Engineer: Which surface of the target, a response regulator receiver protein from Thermaceae, does this nanobody cover?

Target: MVDATSPPILVVSPSPTLKAQLELLVEELGLRWVSFSQAQEGLEFLKEHTPAAIILDEGLNPDAFAIAGRLKMIKRLRDVPLVLLVSEQNERTTITAEVSRVDHLLPKPIDRRRLKSLLRSLAHPRSENPLVD

Starting binder: QVQLVESGGGVVQAGGSLRLSCAASGSISNTYLIAWYRQAPGNVRRLVAAIDAGDGTTNYEDSVRGRFTISRDNAENTVSLQMNSLKPEDTAIYYCNVRFSSYRGEPSESSWGQGTQVTVSS

Predicted starting complex, target first:
Amino acid sequence: MVDATSPPILVVSPSPTLKAQLELLVEELGLRWVSFSQAQEGLEFLKEHTPAAIILDEGLNPDAFAIAGRLKMIKRLRDVPLVLLVSEQNERTTITAEVSRVDHLLPKPIDRRRLKSLLRSLAHPRSENPLVD
Amino acid sequence: QVQLVESGGGVVQAGGSLRLSCAASGSISNTYLIAWYRQAPGNVRRLVAAIDAGDGTTNYEDSVRGRFTISRDNAENTVSLQMNSLKPEDTAIYYCNVRFSSYRGEPSESSWGQGTQVTVSS
């Protein structure tokens, strides 16, 4: 499962404890990560790197939905899976996520099984096709 | 490279207390979080208590709030977890962990101790 040359998962959250939870989960999957507490740090990273996936916390300043939308307008980043973590998953946040082209909207507190399954599928986004094997 | 060594685990009756200690060798100056995690049999490792390395803010899992206290001694380069009013559900392997800040696109790292067993009998 572990591929030391795979791009890392990017995690951006102002919450040290949420960041640590996400990092631990990524660690448990044998995946690499980079993490930042501020949106600007994540944006600087994205200028020069294409991560395997992006995890954003709704608590970011400025608005995490707006950040997601901006990233999806960049050709290199458009197809990078983007997960946004929200305090409430409701009709408003669902519609906003669709407009912002967020790929996965997940509520807090984090369901470890659901996020683990998602991250595993994102680390291997192509099929399990033997031709690629 | 930082090495972490936990101590202070053992067997204790419900209602009792234990104090866990974690000694760090090497620099932890580039960390953002220092924490205790625990893993009960058949379960995943979960955060128990943490100290923000920058401002010293502490955080606790709800089930231990008011019973456990995390503290840091910078002079001795140690982190402790005082565990009071222990319950059988606190039985787990307890791990010390430090998490390092990411720098300029380099993958982040963390360091783990080997763990210390805490067993609370009823």

Analyst: It covers a helical face, from target P16 to E27, and the neighboring strand, R32 to F36. The structures are computed, and every verdict on binding comes from assessing their interfaces rather than from measurement.

Engineer: What does the binder swap S101N do in CDR3?

Analyst: It is predicted to be helpful and becomes the baseline. Neither serine nor asparagine holds a steady target contact here, so the contacts leave the gain unexplained.

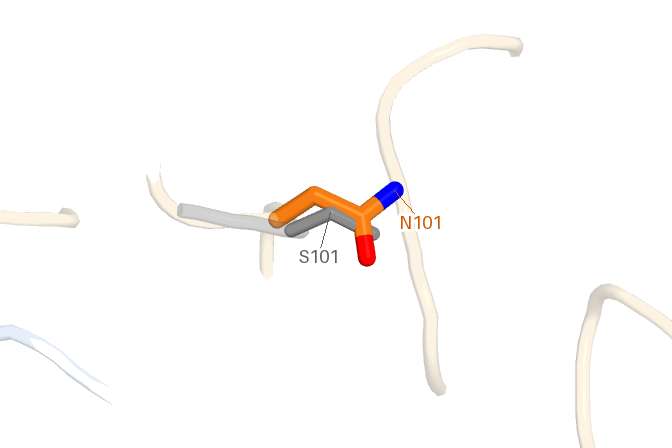
S101N, with the old side chain gray and the new orange; target residues, blue in close-ups, are too distant to appear. The close-ups each come from a single predicted structure, whose polar contacts are dashed; the description keeps to bonds found in a majority of the models.

Engineer: And E106T+P107V, further along that loop?

Analyst: The pair is predicted to be beneficial and joins the baseline. Binder E106 grazes target V34, whereas threonine rests against target H49. Position 107 stays against target R32. Elsewhere, binder Y32 trades a hydrogen bond to target A20's backbone for one to target W33, and binder L33 gains contact with A20. The interface may be settling differently, but neither swap can take sole credit.

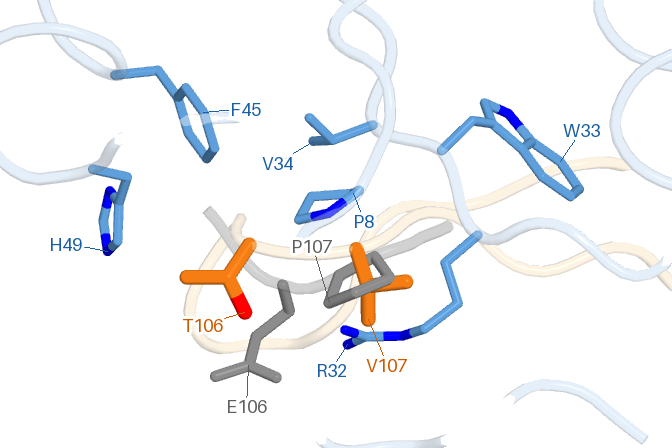
E106T+P107V beside target R32, V34 and H49.

Engineer: How does A50T+G105F fare?

Analyst: It is predicted to be very harmful. In CDR2, A50 sits against target P16, while threonine only brushes target T17. In CDR3, phenylalanine replaces glycine's glancing contacts with packing against target E44, F45 and H49. Yet binder Y32 loses its bond to target W33, so the added bulk may disturb the fit elsewhere.

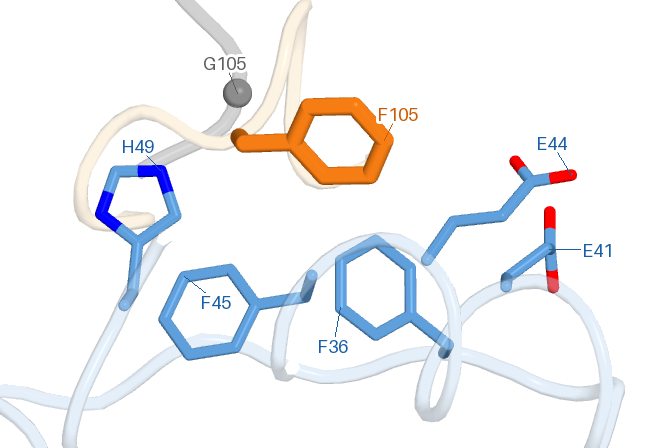
G105F beside target E44, F45 and H49.

Engineer: What about Y32H+D52L?

Analyst: This design is predicted to be strongly deleterious, and the binder sits differently. In CDR1, histidine keeps tyrosine's hydrogen bond to target E23 but lacks the one to target W33. In CDR2, D52 touches target P16 and hydrogen-bonds to target S37; leucine cannot make that bond and lies against target A20 instead.

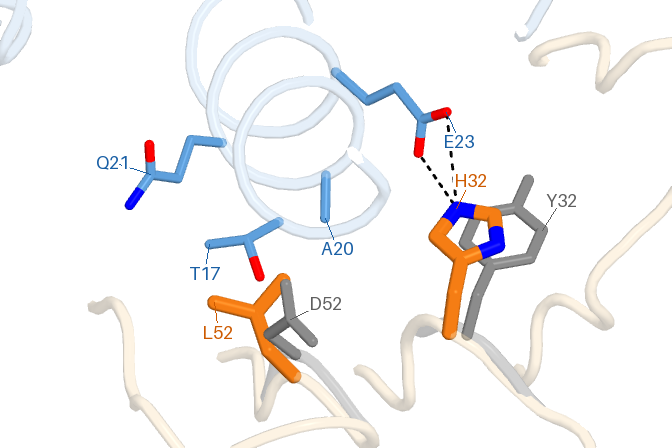
Y32H+D52L near target T17, A20, Q21 and E23, with the old binder overlaid on the new pose.

Engineer: And T31I+T58A?

Analyst: Together they are predicted to be helpful, and both enter the baseline. Neither position, in CDR1 and CDR2 respectively, touches the target steadily before or after. The binder's framework E61 gains a hydrogen bond to target Q21, suggesting an indirect effect.

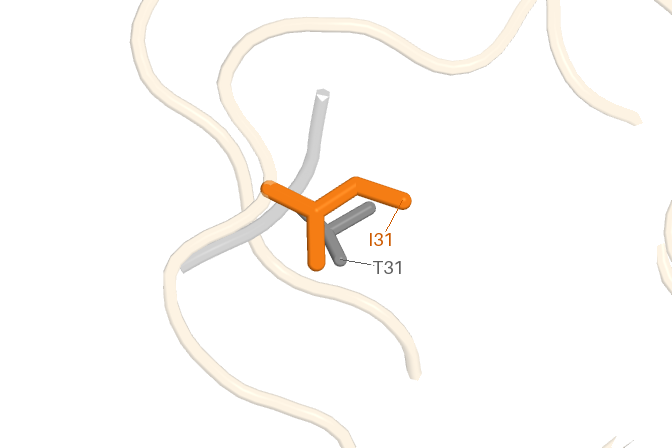
T31I, with no target residue near enough to draw.

Engineer: Back in CDR3, what comes of G105I+T106K?

Analyst: It is predicted to be highly harmful. Binder G105 and T106 skim the target around V34 and F45, while their replacements find no steady contact. Glycine may allow a loop shape that larger residues resist, though the lysine could also be responsible.

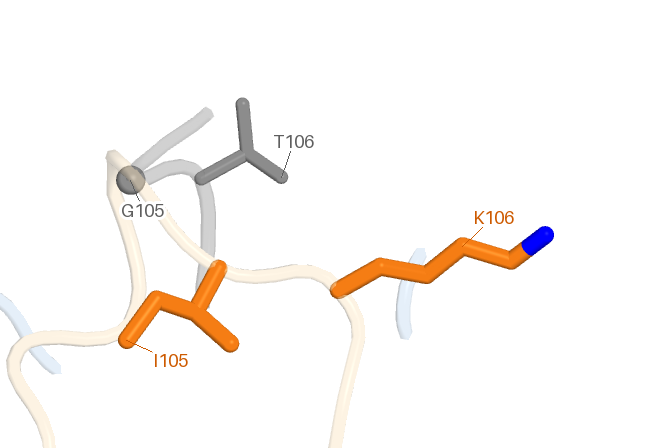
G105I+T106K, with the old binder overlaid on the new pose and no target residue within drawing range.

Engineer: Suppose I31T+N101S restores two starting residues?

Analyst: That reversal is predicted to be severely deleterious. Binder position 31 has no steady contact either way. In the current baseline, however, binder N101 hydrogen-bonds to target S35's backbone, and serine does not. The longer amide plausibly reaches the strand better, although the paired swaps prevent a firm attribution.

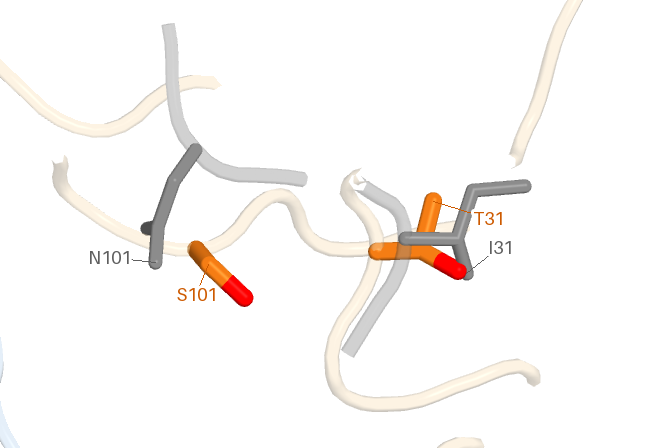
I31T+N101S, with the old binder overlaid on the new pose and no target residue close enough to show.

Engineer: What happens with A50S+R99Y?

Analyst: The combination is predicted to be very harmful. In the baseline, binder A50 nestles against target P16 and T17, and R99 in CDR3 forms a salt bridge with target E23. Serine adds polarity, and tyrosine removes the positive charge. Either might matter, but the design has no reliable placement from which to read new contacts.

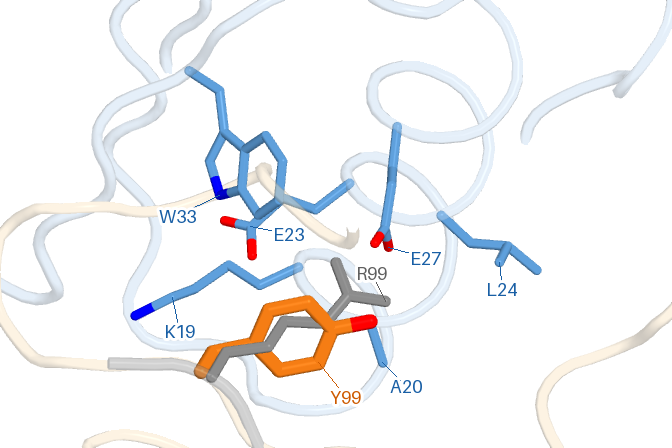
R99Y overlaid on the baseline pose, near target E23, L24 and E27.

Engineer: And Y32F+N59W?

Analyst: These swaps are predicted to be strongly deleterious, leaving the binding arrangement uncertain. Binder Y32 lies against target K19, E23 and S35 and hydrogen-bonds to target E23 and W33. Phenylalanine keeps the ring but lacks the hydroxyl. In CDR2, tryptophan might also crowd target T17, where N59 rests.

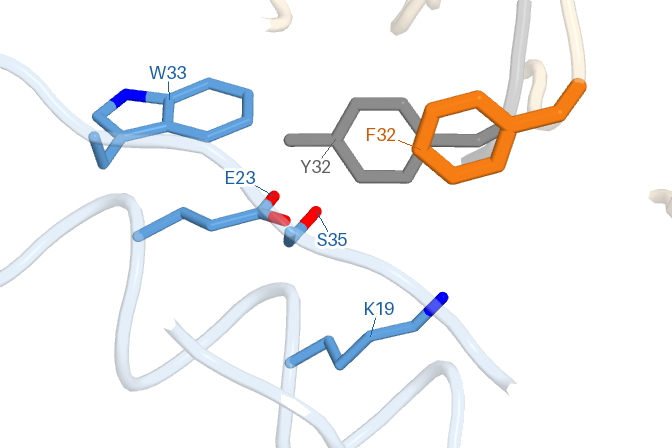
Y32F beside target K19, E23, W33 and S35.

Engineer: How about L33F+R99H?

Analyst: It is predicted to be severely harmful, with no dependable pose. L33 in CDR1 fits against target P16 and A20, where phenylalanine may be too bulky. Histidine, shorter than arginine and mostly uncharged, is probably a poor partner for target E23.

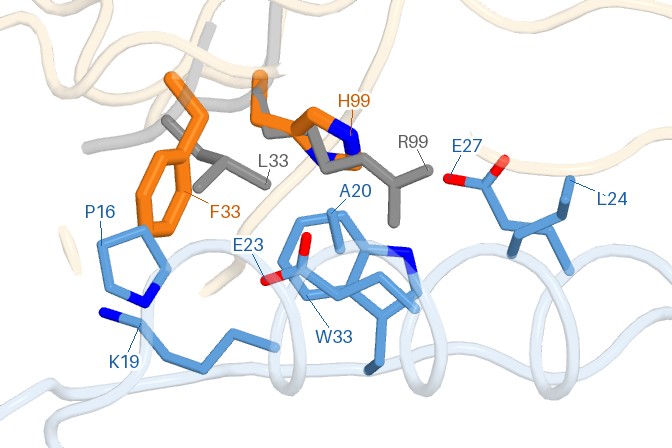
L33F+R99H near target P16, A20, E23 and E27.

Engineer: What does N101L do alone?

Analyst: Leucine there is predicted to be highly deleterious. The hydrogen bond to target S35's backbone gives way to faint contact with target V34 and F36. Leucine is about asparagine's size, which suggests that the polar amide is what suits this strand edge.

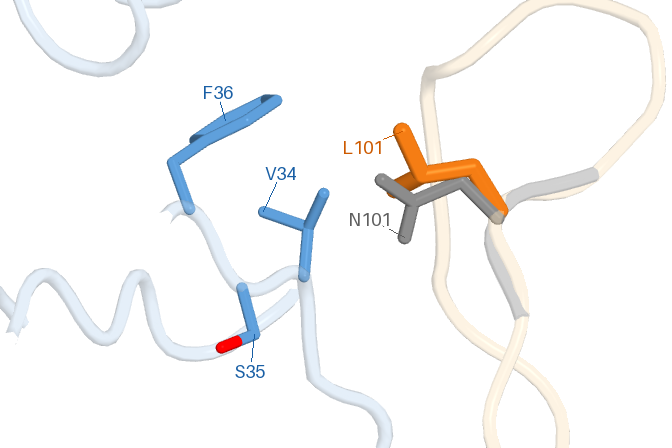
N101L beside target V34, S35 and F36.

Engineer: And L33I+A50S?

Analyst: The pair is predicted to be very harmful, and the binder cannot be placed with confidence. Both original side chains meet target P16. Altered branching or an added hydroxyl could spoil that close nonpolar fit, but their effects cannot be separated.

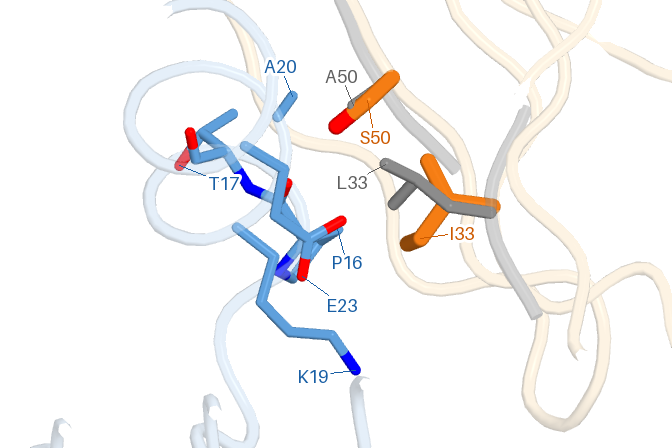
L33I+A50S overlaid on the baseline pose, near target P16, T17 and A20.

Engineer: What about a smaller side chain, with L33V?

Analyst: Shortening it is predicted to be strongly deleterious. Valine keeps contact with target P16 but no longer reaches target A20. The binder's framework Y37 also loses its packing against A20, and binder R46 approaches target R112, bringing two positive charges together.

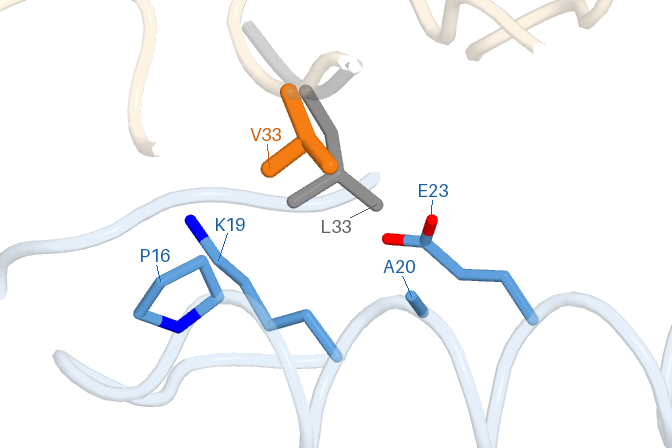
L33V beside target P16, K19, A20 and E23.

Engineer: And a larger one, L33F by itself?

Analyst: That too is predicted to be very harmful. Phenylalanine keeps target A20 but loses P16, while binder Y32 loses its packing against target K19 and S35. Leucine's shape appears to span both helix residues in a way that neither valine nor phenylalanine matches.

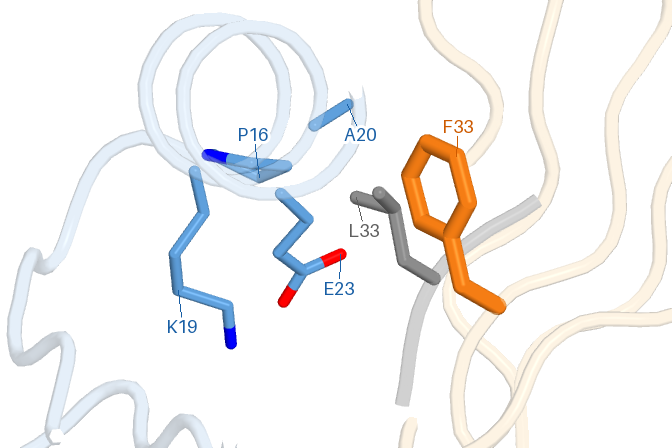
L33F beside target P16, K19, A20 and E23.

Engineer: How does D52N fare?

Analyst: Despite the similar shape, it is predicted to be highly deleterious. Asparagine loses the hydrogen bond to target S37 and merely grazes target P16. Binder Y32 also loses its bond to target W33. The carboxylate may be the better acceptor for S37, helping to hold the surrounding contacts in place.

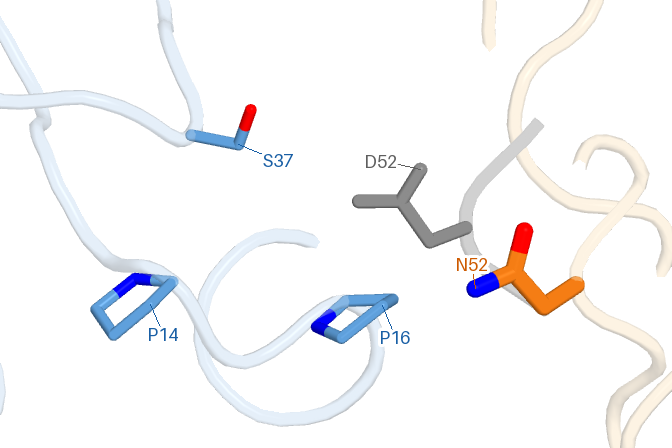
D52N beside target P14, P16 and S37.

Engineer: Which design comes out best overall?

Analyst: The baseline carrying T31I+T58A+S101N+E106T+P107V. It is predicted to be far better than the start, with a confidently modelled interface.

Its sequence: QVQLVESGGGVVQAGGSLRLSCAASGSISNIYLIAWYRQAPGNVRRLVAAIDAGDGTANYEDSVRGRFTISRDNAENTVSLQMNSLKPEDTAIYYCNVRFNSYRGTVSESSWGQGTQVTVSS

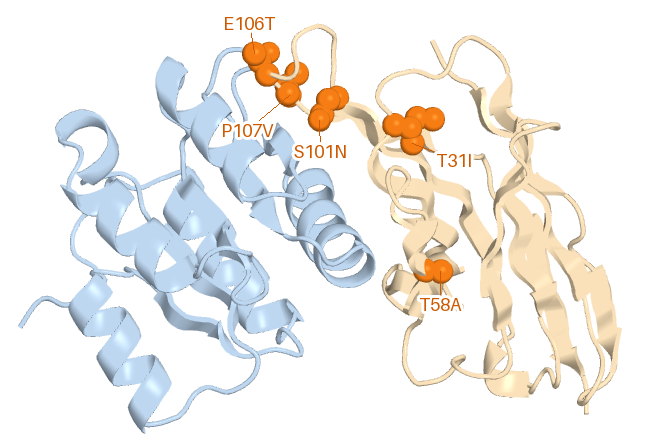
The final complex, with the target pale blue, the binder pale orange and the side chains of T31I+T58A+S101N+E106T+P107V as orange spheres.

Engineer: So what does this target want from a binder?

Analyst: The predictions favor closely fitted nonpolar side chains over the target's P16, T17 and A20: leucine at binder position 33 and probably alanine at 50. Around them, they favor specific polar partners: binder D52 for target S37, and binder N101 for the backbone of target S35. Binder Y32, bonding to target E23 and W33, and binder R99, pairing with E23, also look worth keeping, though that evidence comes from paired swaps.

The binder's framework Y37, L47 and W112 cover the helix, its S108 pairs backbone to backbone with target W33, and its S110 hydrogen-bonds to target E27. None of these is tested by a swap.

The predicted gains come from positions with little or peripheral contact at the start. The predictions disfavor resizing binder L33, neutralizing D52 or making N101 nonpolar and, less certainly, adding bulk at G105. At the center of this interface, even a conservative swap can carry a large predicted cost.